A tyrosine in a surface loop marks the site studied here on RidA, a bacterial enamine deaminase. The binder was a helical miniprotein of 64 residues, altered round by round, with each variant compared against the best design so far, called the reference. Every structure and outcome here is computational: a model's assessment of the predicted interface, rather than an experiment, decided each comparison.

Target sequence: MKAIYLPDQPRPKGHYAPAMVHNNTVYVSGQLPVDKQGAIQLGTLEEQTELCLRNMEAVLKASGSDLQHVLKTTIYISDITYWPSVNEVYARIMGDHRPARAIVPAGPLHYGCLVEIECIAALSGN

Starting binder: QTLEERMAAKGFSEKDIAYAFDLYESSGGNFLPFAMDAKLDALGASEAEKQRAYMALEFLVQNQ

Here is the predicted structure of the unmutated complex.
Amino acid sequence: MKAIYLPDQPRPKGHYAPAMVHNNTVYVSGQLPVDKQGAIQLGTLEEQTELCLRNMEAVLKASGSDLQHVLKTTIYISDITYWPSVNEVYARIMGDHRPARAIVPAGPLHYGCLVEIECIAALSGN
Amino acid sequence: QTLEERMAAKGFSEKDIAYAFDLYESSGGNFLPFAMDAKLDALGASEAEKQRAYMALEFLVQNQ
Repeated sequence: MKAIYLPDQPRPKGHYAPAMVHNNTVYVSGQLPVDKQGAIQLGTLEEQTELCLRNMEAVLKASGSDLQHVLKTTIYISDITYWPSVNEVYARIMGDHRPARAIVPAGPLHYGCLVEIECIAALSGN
Repeated sequence: QTLEERMAAKGFSEKDIAYAFDLYESSGGNFLPFAMDAKLDALGASEAEKQRAYMALEFLVQNQ
């Protein structure tokens, strides 16, 4: 099995890797709405959702995968009322690809973030 | 109603509000987790106080 790190971003200070790859499967850690310098972007709900998905996409690509090979997405939201806007941004970015999904009201997320997104994906195959 | 009054009405304490404004002003909009943790540590914040400060910061940013 192999841990995946992004060369152009700070390594996580917490006890996790951005992703793990095993048996042609990618396990992506929860993505917060951080920029490339690691700063939390406390923008609108829609902006945070898109940034989480773009951060997830970057990790997938570094792992040999992409958004089109996502098998399962789990989306954590700090308040159930965010569900419609998060769903709308997610659908726009994922396009025609419809992986298994859960959107989970989780209560407060770290650093005041409104959204956190993790996924499991297949390698893009090669 | 001032932003501080709205924060108090939401249930944030005076300390939560003070920490949130400190973080907002010192960051210049660049909310680096390590720098924010260090700022609050230097002020003597507990882990619980830091969590509430971050919640208050989010409310501050979204409601100004």

At the start, binder P33 and D37 in helix 3 and Y54 in helix 4 surrounded that tyrosine, target Y111. Binder F31 and L32, in the loop before helix 3, lay along the target loop from A39 to L42, and helix 4 also reached target L42, G43, P108, G112 and L114. Substitutions always refer to the binder.

Round 1 tried L32D+V61M, which was predicted to diminish binding. L32 had rested on target A39, which the aspartate hardly reached, and a carboxylate is a poor partner for a methyl group. In helix 4, M61 kept the valine's contact with target L42, but neighbouring Q62 lost its hydrogen bond to the L42 backbone. Either change could have been responsible.

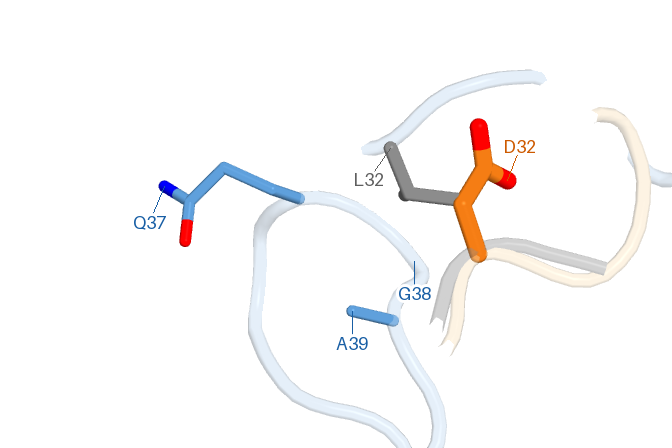
L32D beside target Q37, G38 and A39, with the old side chain gray, the new one orange and target residues blue. Throughout, dashed lines are the polar contacts of just the one model drawn; only those that persist from model to model count as bonds in the text.

In round 2, L32Y+Q51E also lowered predicted binding. The tyrosine spread beyond target A39 onto Q37 and G38, and in helix 4, E51 formed a hydrogen bond with target H110, which the glutamine had only grazed. These added contacts do not explain the decline.

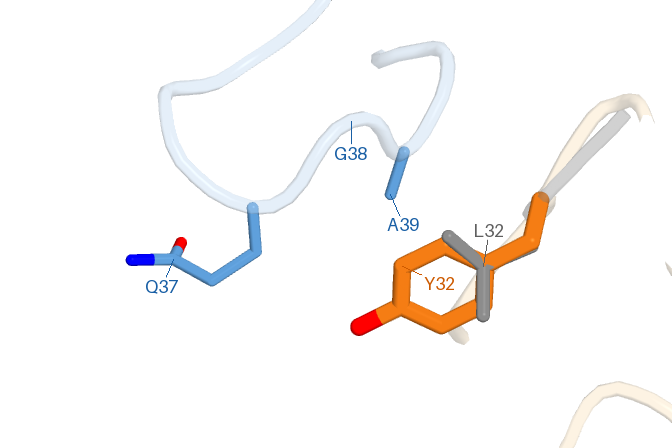
L32Y with target Q37, G38 and A39.

P33Q+E58L, in round 3, was expected to weaken binding. Q33 kept the proline's contacts with target I40 and Y111, reached target V34 and made a backbone hydrogen bond with target G38. L58 added target L42 to the glutamate's partners, G112 and L114, and binder L32 reached target Q37. However, binder Q62 again lost its bond to the target L42 backbone. That loss, or giving up a rigid proline near the start of helix 3, may have outweighed the gains.

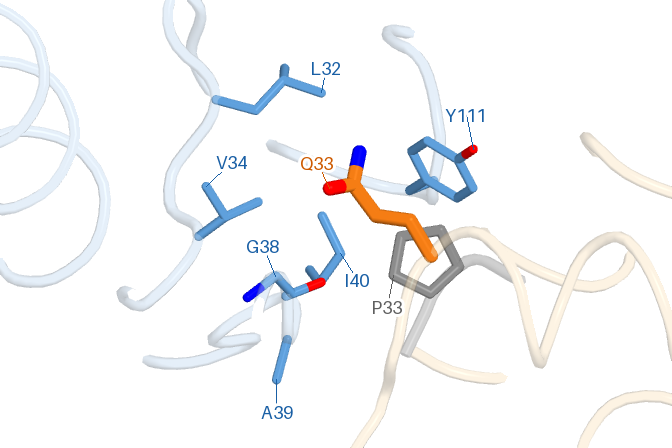
P33Q among the target's L32, V34, G38, A39, I40 and Y111.

Round 4 brought F31M+D37P and a sharp fall in predicted binding. F31 had lain against target L42 while pairing its backbone with target I40, and D37 had hydrogen-bonded to target Y111. The variant could not be placed reliably on the target. Proline cannot supply the aspartate's bond and tends to disrupt helices, while methionine lacks a flat ring, so both were plausible causes.

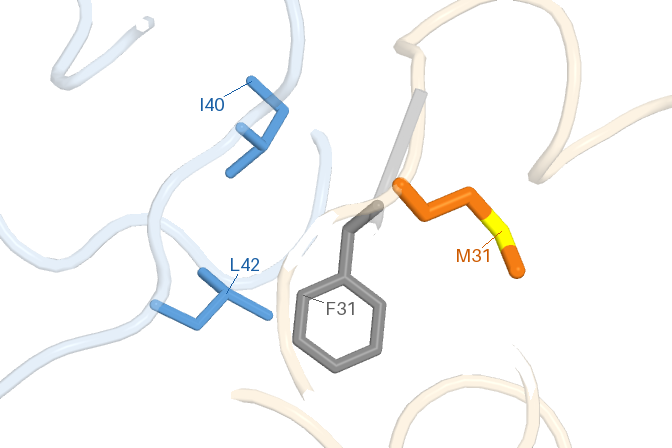
F31M with target I40 and L42.

For round 5, A48S+Q62N was predicted to boost binding, and it became the reference. Position 48, in helix 4, had no lasting target contact as either residue. N62 kept the glutamine's hydrogen bonds to the backbone of target L42 and G43, added one to the T44 backbone and settled against G43. Binder E58 also gained contact with target L42. The shorter amide probably fitted this exposed backbone more closely, although it was never tested apart from A48S.

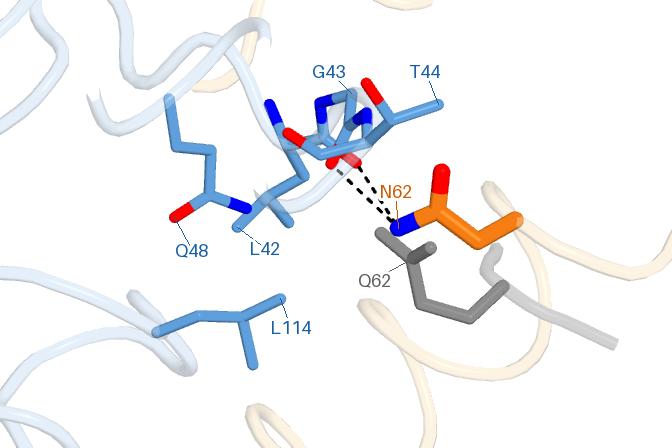
Q62N with target L42, G43, T44, Q48 and L114.

With L32A+F34I in round 6, modelled binding dropped steeply. Alanine only brushed target G38 and A39, where leucine had sat firmly on A39. In helix 3, I34 still met target K13, as the phenylalanine had. Lost loop packing was the visible change, but a β-branched isoleucine may also have suited the helix poorly.

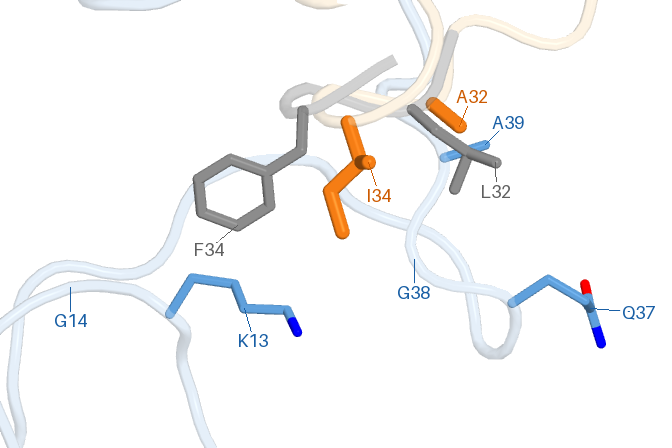
L32A and F34I with target K13, G14, Q37, G38 and A39.

Round 7 tested F34E+M55E, which left predicted binding essentially unchanged, and it was not kept. E34 lay against target K13 and E55, in helix 4, against target P108, just as their predecessors had. Glutamate's methylene groups can provide some packing, so neither contact seemed to require a wholly nonpolar residue, unless opposing effects cancelled.

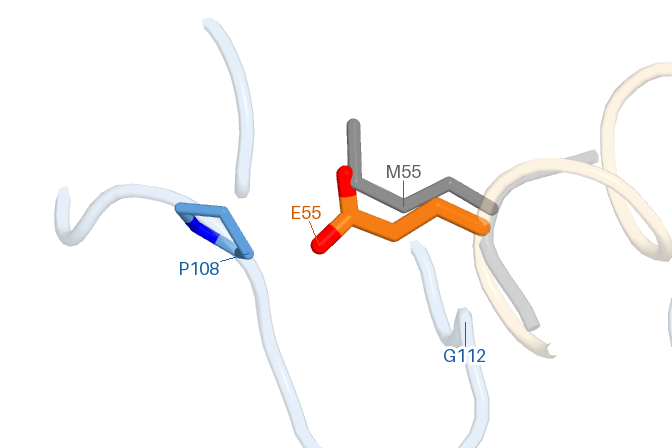
M55E with target P108 and G112.

F31Q+L32F followed in round 8 and was predicted to diminish binding greatly. In the reference, F31 covered target I40 and L42, and L32 covered target A39. No dependable arrangement emerged for the variant. A polar amide would be a poor substitute for a ring on those aliphatic side chains, and the bulkier F32 may have added strain.

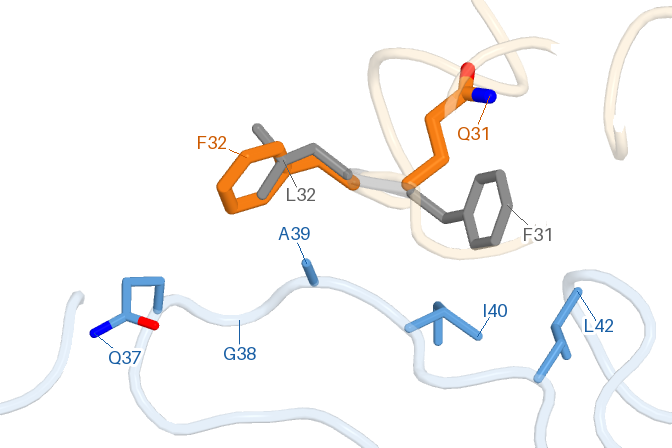
F31Q and L32F with target Q37, G38, A39, I40 and L42.

In round 9, L32H+N62R caused a large loss of computed binding. H32 touched target Q37 as well as A39, but R62 gave up the asparagine's bonds to the backbone of target L42, G43 and T44, and merely skimmed target Y82 and L114. Binder F31 also came away from target I40. Arginine was probably too long to address the backbone from this position.

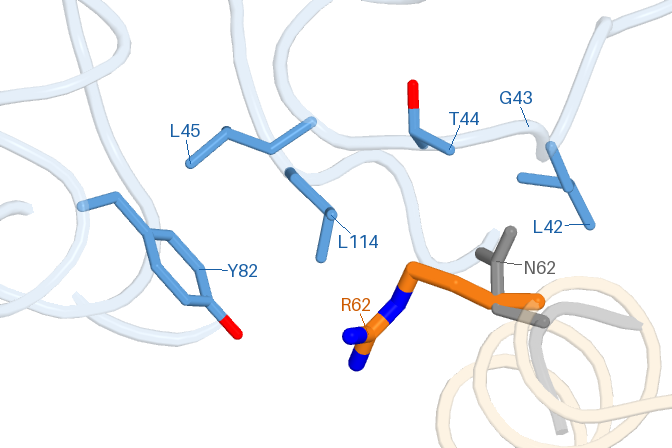
N62R with target L42, G43, T44, L45, Y82 and L114.

Round 10, M36F+D37L, was predicted to bind much more weakly. M36, in helix 3, had only lightly touched target I40 and Y111, while D37 had bonded to Y111. The variant's position on the target was uncertain. Leucine's side chain cannot accept a hydrogen bond, and a rigid ring at 36 may have crowded the site.

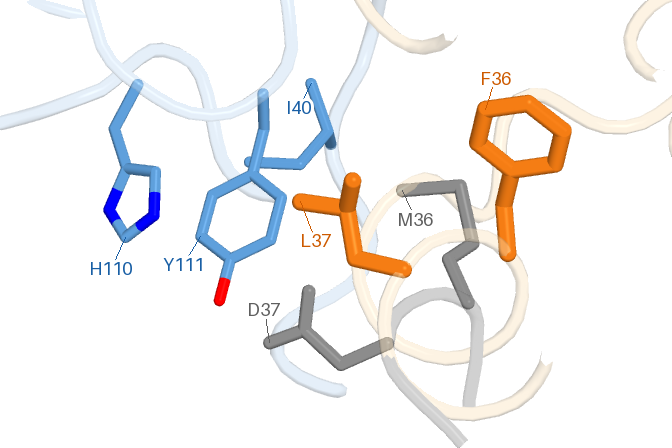
D37L and M36F, laid onto the earlier design's pose, with target I40, H110 and Y111.

Predicted binding also fell heavily for D37N+L57V in round 11. N37 lost the hydrogen bond and scarcely met target Y111, and V57, in helix 4, fell short of target L42, against which the leucine had packed. Binder F34 lost target K13 too. A neutral amide is a weaker acceptor than a carboxylate and valine is shorter than leucine, so these conservative substitutions may have loosened both patches together.

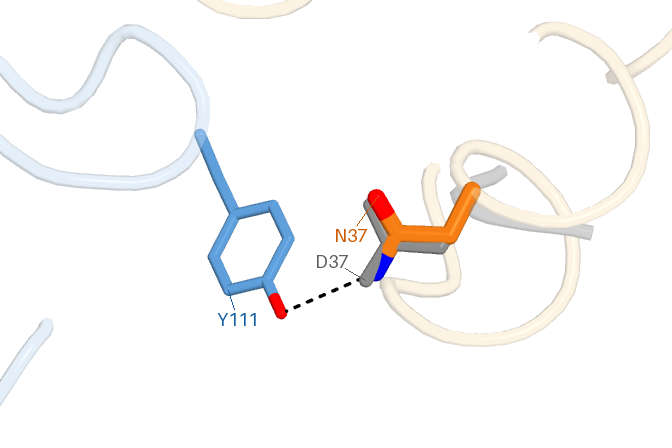
D37N beside target Y111.

Round 12 paired D37E+L57Q, which was predicted to diminish binding. E37 preserved both the bond and the packing with target Y111, and Q57 still reached target L42. Binder G29 gained a backbone bond with target L42, binder N30 met target Q41, and binder F31 met Y111, while N62 lost its bond to target T44. The retained carboxylate may explain why the decline was milder than in round 11, with a polar glutamine against L42 one possible remaining cost.

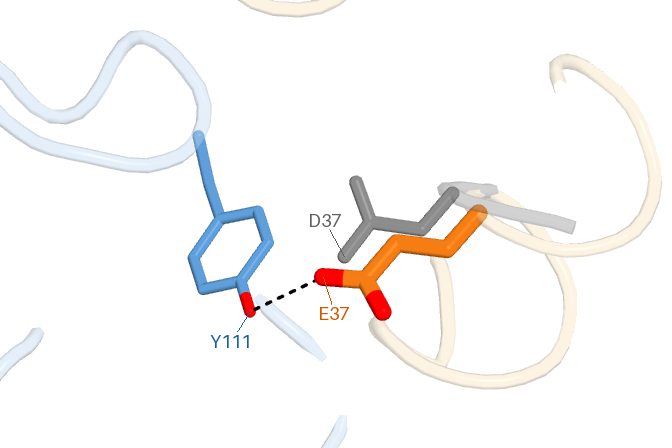
D37E beside target Y111.

In round 13, Y19R+M36A boosted predicted binding and became the reference, retaining A48S+Q62N. Position 19, in helix 2, had no stable target contact before or after, and A36 gave up the methionine's faint contact with target I40 and Y111. The gains lay in the binder's loop: G29 bonded to the backbone of target L42, N30 met target Q41, and F31 reached Y111, although binder V61 left L42. Removing bulk at 36 may have let the loop settle closer. Still, Y19R could have contributed, and the same loop contacts had not sufficed in round 12.

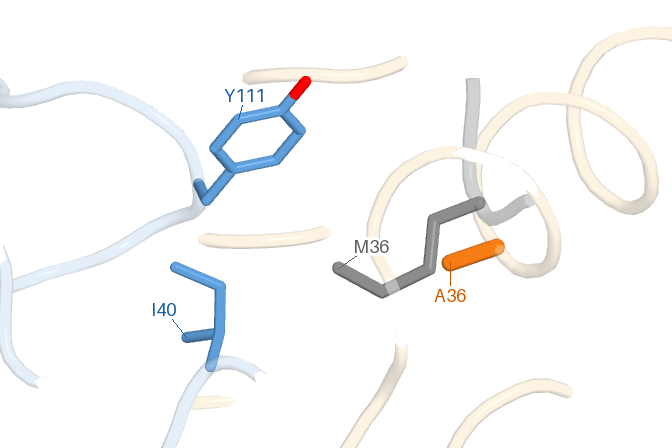
M36A with target I40 and Y111.

Y54L+N62Y, in round 14, was expected to diminish binding severely. Y54 had packed against target Y111, and N62 had bonded to the backbone of target L42 and G43. The model found no convincing placement for the variant. Leucine removed an aromatic partner for Y111, and tyrosine was probably too large to take over from the small amide.

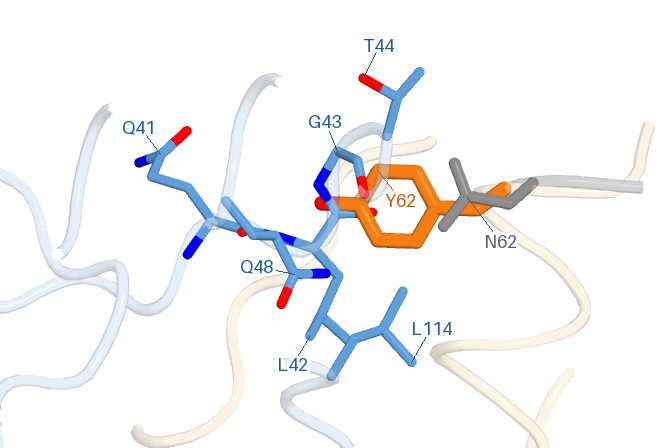
N62Y, laid onto the earlier design's pose, with target Q41, L42, G43, T44, Q48 and L114.

Round 15 combined F34I+Y54V, and predicted binding fell far below the reference. The replaced rings had lain against target K13 and Y111, respectively, and the variant had no trustworthy pose. Valine probably could not span the gap to Y111, and both new residues were β-branched, which helices tend to disfavor.

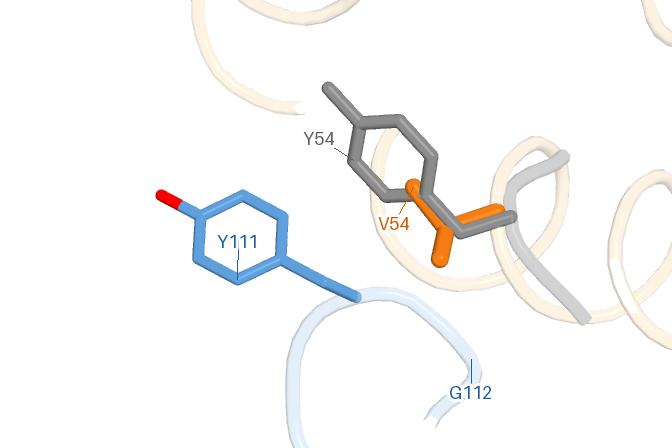
Y54V, laid onto the earlier design's pose, with target Y111 and G112.

For D37M+Y54I in round 16, the prediction was again much weaker binding. The substitutions removed both the carboxylate that bonded to target Y111 and the ring that packed against it, and the complex could not be modelled with confidence. Nonpolar bulk alone apparently did not replace this pairing.

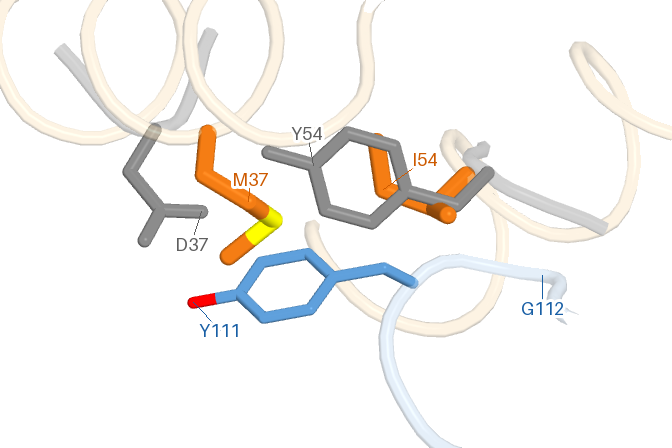
Y54I and D37M, laid onto the earlier design's pose, with target Y111 and G112.

In round 17, F31V+F34L sharply reduced expected binding. F31 by now bridged target I40, L42 and Y111, while F34 rested on target K13. With no reliable pose, the new contacts were unknown. Since position 34 had tolerated glutamate in round 7, the likelier cause was a valine too small to bridge that patch.

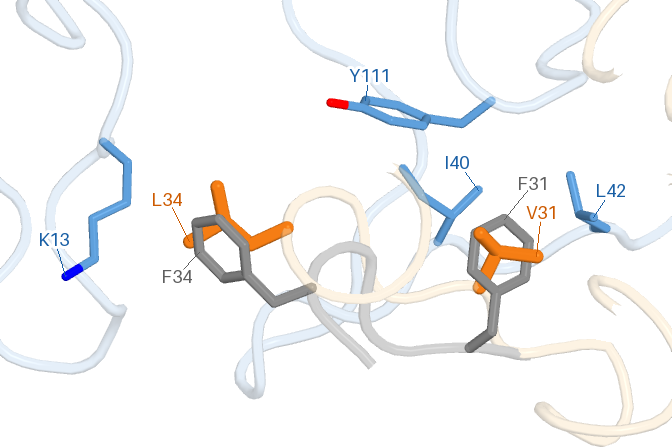
F31V and F34L with target K13, I40, L42 and Y111.

Round 18 tried F31E+Y54W, which was predicted to diminish binding greatly. Both original rings had touched target Y111, and the variant's placement was unresolved. Glutamate would bring a charge to the nonpolar patch at target I40 and L42. Tryptophan kept an aromatic ring at 54 but may have been too bulky, a possibility this pairing could not settle.

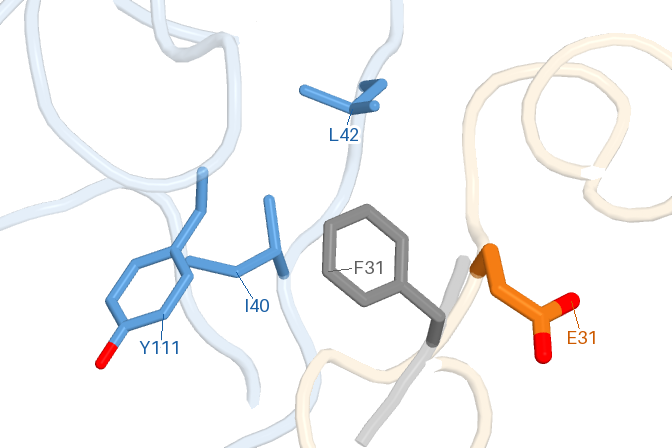
F31E with target I40, L42 and Y111.

The best design was the round 13 reference, carrying Y19R+M36A+A48S+Q62N. It was predicted to bind far better than the starting binder, with a confidently modelled interface.

Final binder: QTLEERMAAKGFSEKDIARAFDLYESSGGNFLPFAADAKLDALGASESEKQRAYMALEFLVNNQ

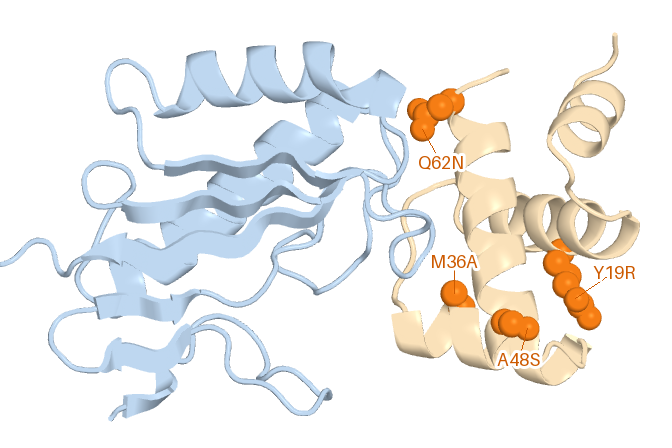
The final complex, with the target pale blue, the binder pale orange and side chains that differ from the start as orange spheres.

Because substitutions came in pairs, the preferences at single positions remain inferences. Around target Y111, the predictions favor a carboxylate at binder position 37, preferably aspartate, with tyrosine at 54 and proline at 33. Along the target loop from G38 to L42, they favor phenylalanine at 31 to bridge I40, L42 and Y111, leucines at 32 and 57, and a binder loop close enough for G29 and F31 to pair with the target backbone. A short amide at 62 suits the backbone of target L42 and G43, and a small residue at 36 appears helpful. Positions 34 and 55, facing target K13 and P108, tolerated glutamate together.

The predictions argue against removing the rings at 31 and 54, losing the charge at 37, shortening 32 or 57, placing β-branched residues at 34, or adding bulk at 36 or 62. They favor a close fit to Y111 and the I40–L42 patch over simply touching more of the target.